The starting design is a 66-residue minibinder that lays its second and third helices, and the loop between them, against a mostly helical patch of the bacterial toxin HigB-1.

Target: MIQSFADKDSRAFFEGKRVRRLERVAGPLVRKLTQLDEADELRDLASVPGNRLERLHTGEYSIRVNQQMRIVFRWTDEGPSHVKVEDYH

Starting design: MSVVEEPKRFLKDFKEYISEEDFENMEGMLELIMNTKSEKMRNLLIYHFSKYMDYYRKKFPWVPSQ

Computed backbone of the complex, before any changes:
């Protein structure tokens, strides 16, 4: 279960609010956030090829939303935390 | 309790008009609607699925829907 968010837009979207910058990806985003919220271990996320699970230099992980956007998070024993939706760079 | 029956029928009726990418996402969303334990996440999924349906119904209003 998602423990926390790193930014207010990602939290607002997860809480069901309209977030302008995320509207064009809302479909894929809600699907990926559901997968993240229900994951018991990283293997659950890695087993989905479209996720392209990666470990970043920061020690955070990322899964793909689309060609332009990803979800970045920390993985803890209680679940994913500091979740944020951001553009690729 | 036809929360998944209408979405299933929609995908069948609109299959030829929905983009491959959107169809794949909508199928995945429907699977999660049926299987998620979280009422909050199910409601959010249903909301966004209905937005897809609204979009395609407006774009292709001549497609019959059963």
């Amino acid at each position: 279960m998602i423990q926390s968010f790193a930014d207010k837009d990602s939290r607002a979207f997860f809480e069901g609010k309209r977030v302008r910058r995320l509207e064009r990806v809302a479909g894929p985003l809600v699907r990926k956030l559901t997968q993240l919220d229900e994951a018991d271990e990283l293997r659950d996320l890695a087993s989905v090829p479209g996720n392209r699970l990666e470990r970043l230099h920061t020690g955070e992980y990322s899964i793909r939303v689309n060609q332009q956007m990803r979800i970045v998070f920390r993985w803890t024993d209680e679940g994913p935390s500091h979740v944020k939706v951001e553009d690729y760079h | 309790m036809s929360v998944v029956e209408e979405p299933k029928r929609f995908l069948k009726d609109f299959k030829e008009y929905i983009s491959e990418e959107d169809f794949e996402n909508m199928e995945g969303m429907l699977e999660l609607i049926m299987n998620t334990k979280s009422e909050k996440m199910r409601n959010l999924l249903i909301y966004h699925f209905s937005k897809y349906m609204d979009y395609y119904r407006k774009k292709f209003p001549w497609v019959p829907s059963q």

Every structure here is a computed model, and every effect on binding is predicted from those models rather than measured.

On binder helix 2, N25, M29 and L32 gather around target R31. In the binder's loop, T36 and the backbone of K37 hydrogen-bond to target E38. Helix 3 covers target F13, F14, G27, V30 and T34.

## Step 1: Early in helix 3

What does K40→H do to the binder?

Result: It ranks higher and is kept. Lysine rests against target F14, and histidine does too while also hydrogen-bonding to its backbone. Binder M41 gains contact with target L33 and D37, suggesting a closer local fit.

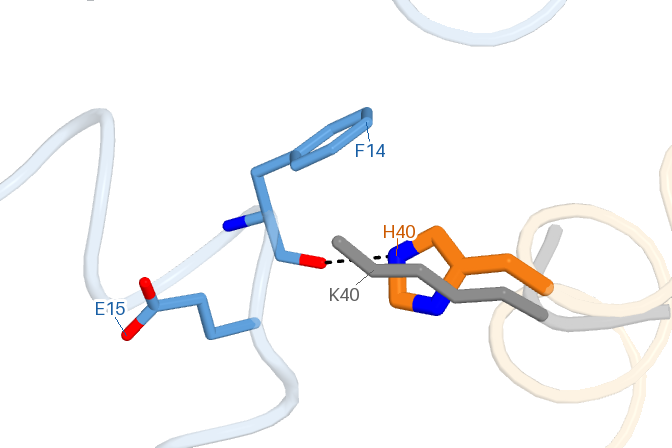
K40→H beside target F14 and E15, with the old side chain gray, the new one orange and target residues blue. Throughout, dashed lines are the polar contacts of just the one model drawn; only those that persist from model to model count as bonds in the text.

## Step 2: Across both helices

With histidine in place, how does M29→L + H40→N + Y52→L fare?

Result: Predicted affinity is far lower. The replaced residues touch target R31, F14 and G27, respectively. The variant has no reliable placement, so contacts cannot tell us which edit is responsible.

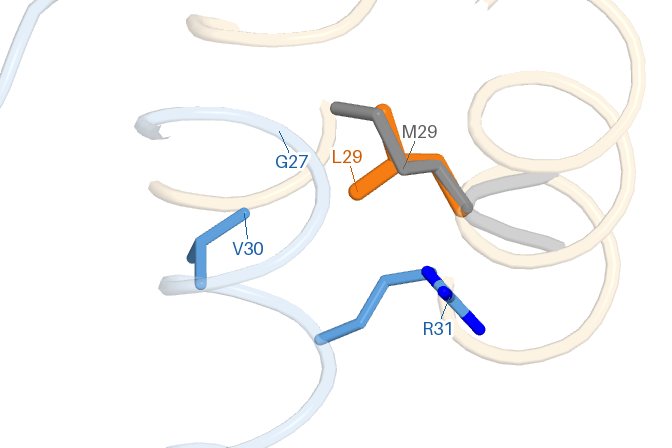
M29→L near target G27, V30 and R31.

## Step 3: Tryptophan in, tryptophan out

What about L32→W + W62→E?

Result: The pair comes out ahead in the prediction and is carried forward. Leucine touches target R31 and T34, whereas the broad indole spans target T34, Q35 and E38. Binder position 62 has no lasting contact either way, making W32 the likelier contributor, though this step does not isolate it.

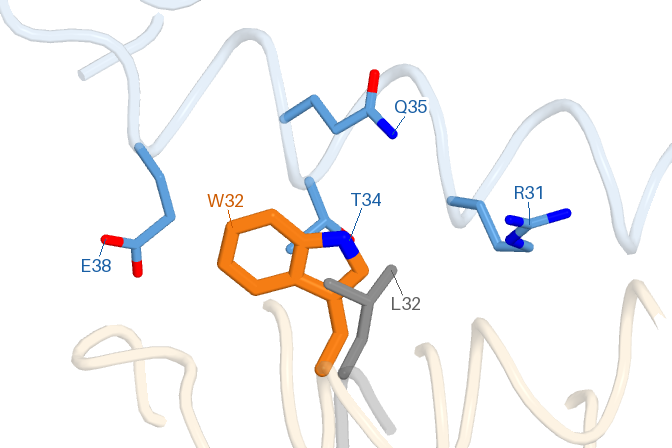
L32→W with target R31, T34, Q35 and E38.

## Step 4: At and away from the interface

Does P7→F + I18→L + L45→N help or hurt?

Result: It is expected to enhance affinity, and all three edits join the best design so far. On helix 3, binder position 45 trades nonpolar contact with target V30 and T34 for a hydrogen bond to T34, plausibly because an amide suits threonine's polar character. Binder W32 also gains a hydrogen bond to the backbone of target R31. Binder positions 7 and 18 make no consistent contact, though indirect effects remain possible.

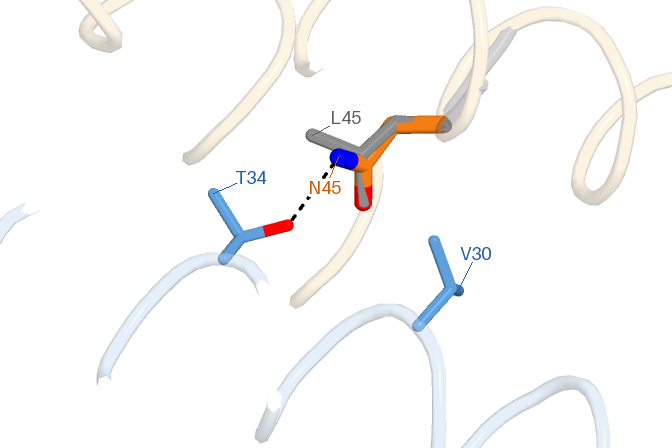
L45→N beside target V30 and T34.

## Step 5: Loop and helix 3

What follows from S38→I + L44→M?

Result: The design ranks far lower and docks differently. Binder S38 only grazes target D37 and E38, while I38 meets target R18. Binder M44 keeps leucine's contacts with target F14 and V30 and adds G16 and T34, so touching more residues need not mean a better fit.

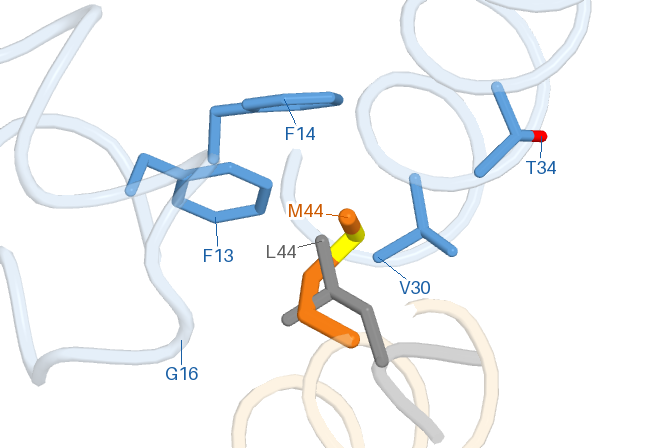
L44→M among target F13, F14, G16, V30 and T34.

## Step 6: A ring and a charge

How does N25→F + Y47→E compare?

Result: It falls far behind in the prediction, with no dependable binding arrangement. Phenylalanine cannot supply the side-chain hydrogen bond from binder N25 to target R31, which may matter. Binder Y47 only brushes target G16, but its replacement could also contribute.

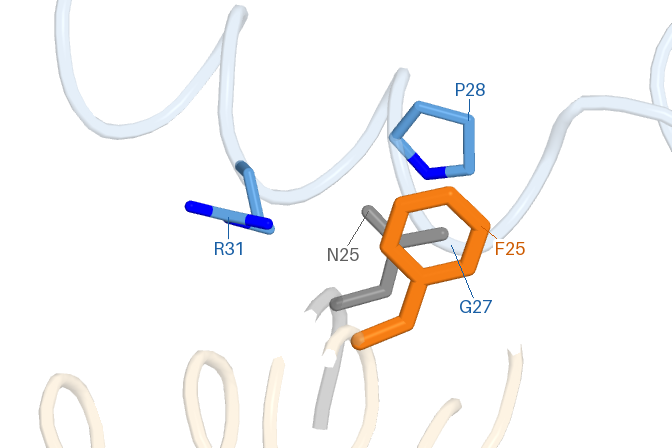
N25→F near target G27, P28 and R31.

## Step 7: Helix 2 and loop

What would you expect of M29→R + T36→V + S38→I?

Result: These edits are predicted to destabilize the complex greatly. The binder shifts, with position 29 leaving target V30 and R31 for a salt bridge and backbone hydrogen bond with target E15. Binder V36 loses threonine's hydrogen bond to target E38, and I38 again meets target R18. The new charge pair apparently cannot compensate.

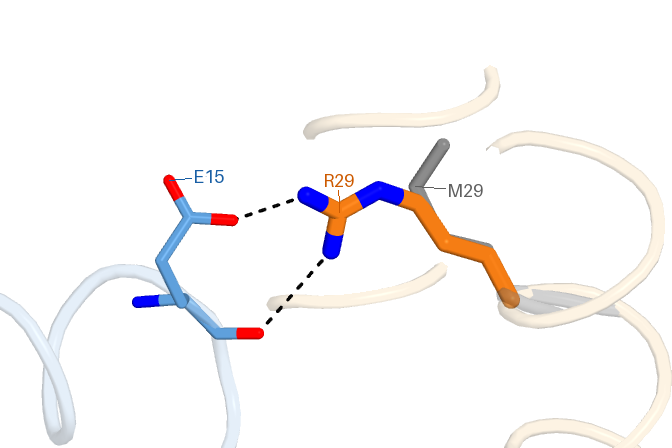
M29→R and target E15, with the old binder laid onto the new pose.

## Step 8: Revisiting original residues

What happens with W32→L + H40→K + N45→L?

Result: Predicted affinity is lower. Binder position 32 loses target Q35, E38 and the hydrogen bond to R31, while position 45 swaps its bond to target T34 for contact with V30. Binder Y52 gains a bond to the backbone of target G27, evidently not enough. Lysine now bonds to the backbone of target F14, so that interaction is not unique to histidine.

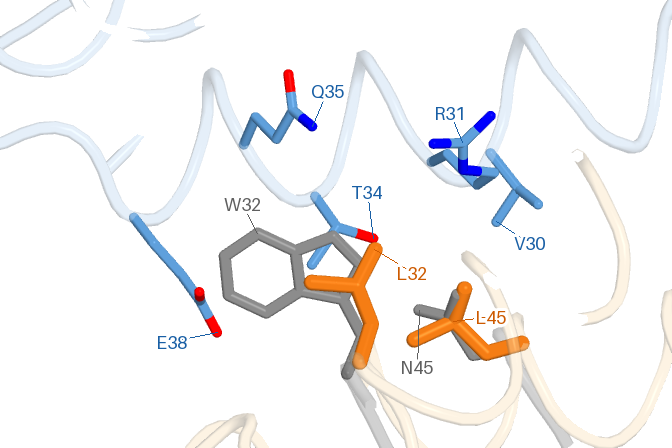
W32→L + N45→L with target V30, R31, T34, Q35 and E38.

## Step 9: A glycine and two methionines

Where does G28→E + M29→Q + M41→F land?

Result: It ranks far lower, and its position on the target is uncertain. Binder M41 lies among target F14, L33, T34 and D37, where a rigid ring might fit poorly, but the helix 2 edits could equally be responsible.

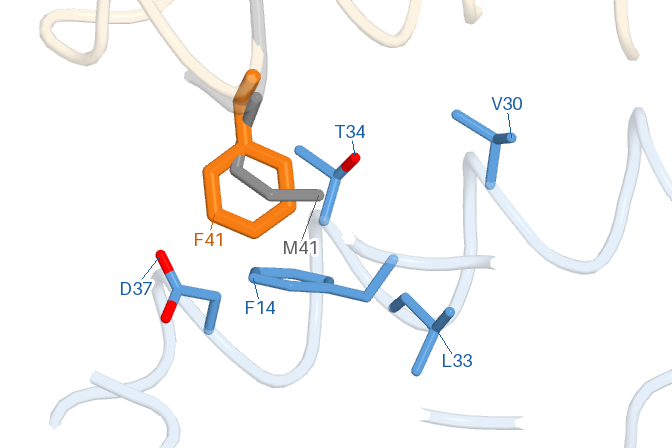
M41→F among target F14, V30, L33, T34 and D37.

## Step 10: Neighbors on helix 2

And G28→V + M29→Q, leaving binder M41 alone?

Result: This is expected to reduce affinity sharply, and no trustworthy placement emerges. Valine adds bulk where glycine skims target R31, and glutamine puts a polar group where methionine meets target V30 and R31. Either could be costly.

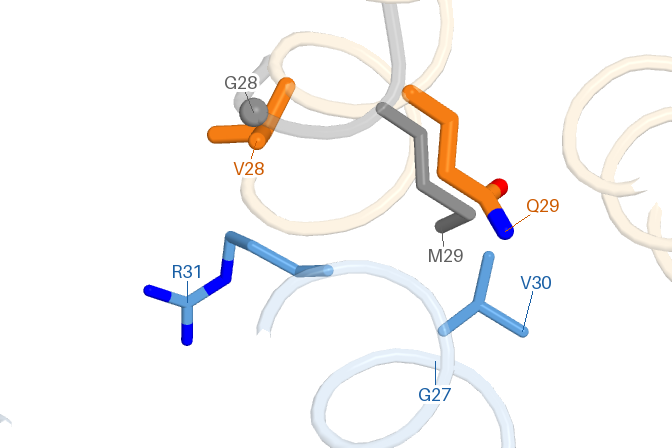
G28→V + M29→Q near target G27, V30 and R31.

## Step 11: The glycine alone

What does G28→K do by itself?

Result: It comes out far behind in the prediction. Lysine lies against target R31, binder M29 slips from target V30 and R31 to G27, and binder W32 loses its hydrogen bond. Like charges may repel, but designs with glutamate or valine here also suffer, so crowding is a more general explanation.

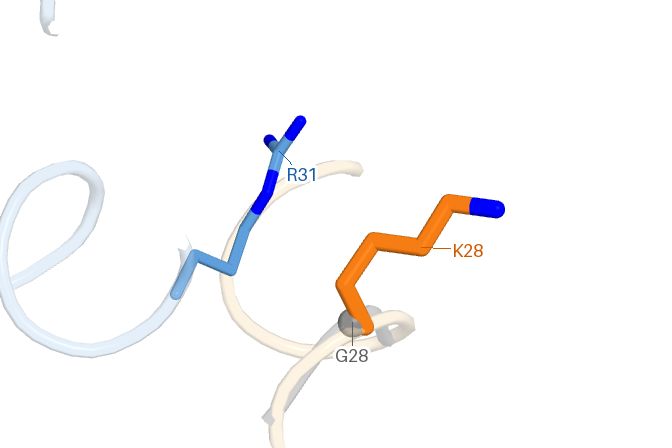
G28→K beside target R31.

## Step 12: Two polar positions

How does the interface respond to N25→Q + T36→F?

Result: Predicted affinity is much lower. Binder Q25 preserves the hydrogen bond to target R31, but F36 scarcely reaches target E38, and the loop's bonds to that residue disappear. Binder W32 also loses its hydrogen bond, and M41 its contact with target L33. The loop edit seems the likelier cause.

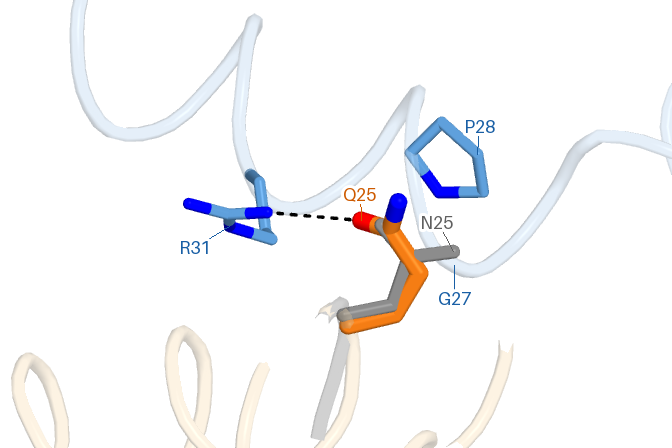
N25→Q with target G27, P28 and R31.

## Step 13: The loop serine alone

What is the effect of S38→F?

Result: It is predicted to destabilize the complex severely. The binder repositions, and position 38 leaves the edge of target D37 and E38 for R18, as it does with isoleucine. The original arrangement probably lacks room for a large side chain here.

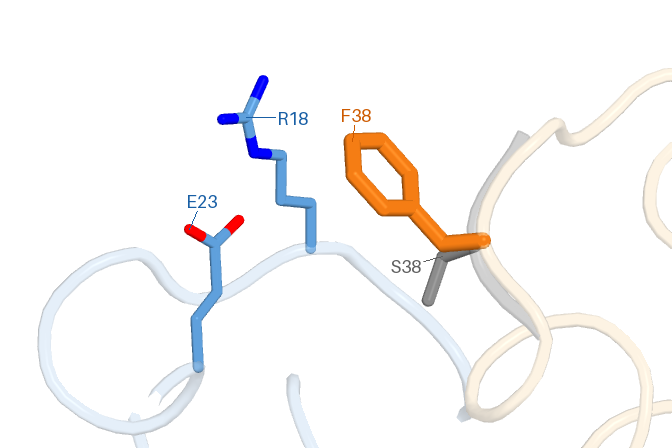
S38→F with target R18 and E23, the old binder laid onto the new pose.

## Step 14: Two rings on helix 3

How does H40→G + Y47→Q turn out?

Result: It ranks much lower, without a convincing docked structure. Glycine removes the side chain that meets target F14 and E15 and may loosen the helix. The effect of changing binder Y47, near target G16, cannot be separated out.

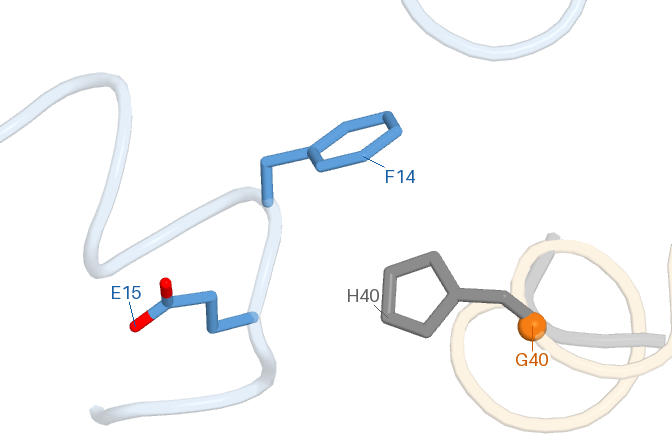
H40→G beside target F14 and E15.

## Step 15: Loop residues and an amide

What comes of K37→I + S38→H + N45→S?

Result: A large reduction in affinity is expected, and the placement is unresolved. Binder K37 bonds to target E38 through its backbone, which isoleucine could in principle preserve. Histidine may crowd the loop, and serine may fall short of target T34.

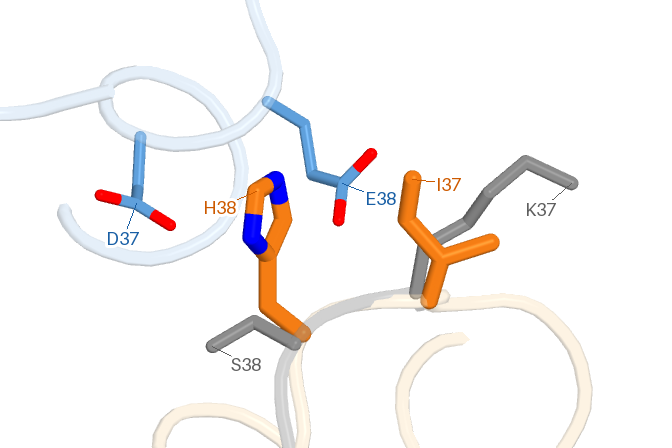
K37→I + S38→H near target D37 and E38, with the variant laid onto the earlier design's pose.

## Step 16: Exchanging aromatics

Which way does W32→Y + H48→F go?

Result: It comes out behind in the prediction. Tyrosine lacks tryptophan's contact with target Q35 and its backbone bond to R31. Binder F48 adds target A26 to histidine's F13 and V30, but binder K37 loses its bond to target E38, and M41 loses target L33. Those losses seem to outweigh the gains.

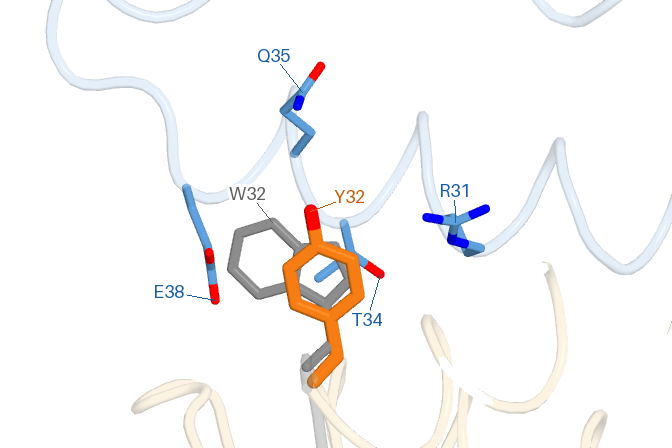
W32→Y with target R31, T34, Q35 and E38.

## What this target wants

The best design overall comes from step 4 and ranks far higher than the start. It carries P7→F + I18→L + L32→W + K40→H + L45→N + W62→E.

Final design: MSVVEEFKRFLKDFKEYLSEEDFENMEGMLEWIMNTKSEHMRNLNIYHFSKYMDYYRKKFPEVPSQ

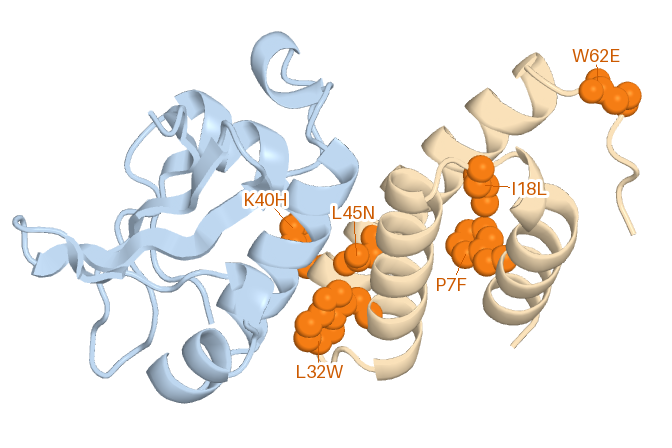
The final complex, with the target pale blue, the binder pale orange and side chains that differ from the start as orange spheres.

On binder helix 2, the predictions favor an amide at 25 to bond with target R31, methionine at 29 against target V30 and R31, and tryptophan at 32 reaching from target R31 to E38. In the binder's loop, they favor T36 and the K37 backbone holding target E38.

On binder helix 3, the favored pattern has histidine at 40 beside target F14, nonpolar M41 and L44 around that same residue, and asparagine at 45 bonding to target T34. Binder H48 covers target F13 and V30, and Y52 covers target G27. Most of these preferences rest on grouped edits and are therefore tentative.

The clearest thing to avoid is bulk at binder G28 and S38. Both hardly touch the target, yet a single larger replacement at either sharply lowers predicted affinity.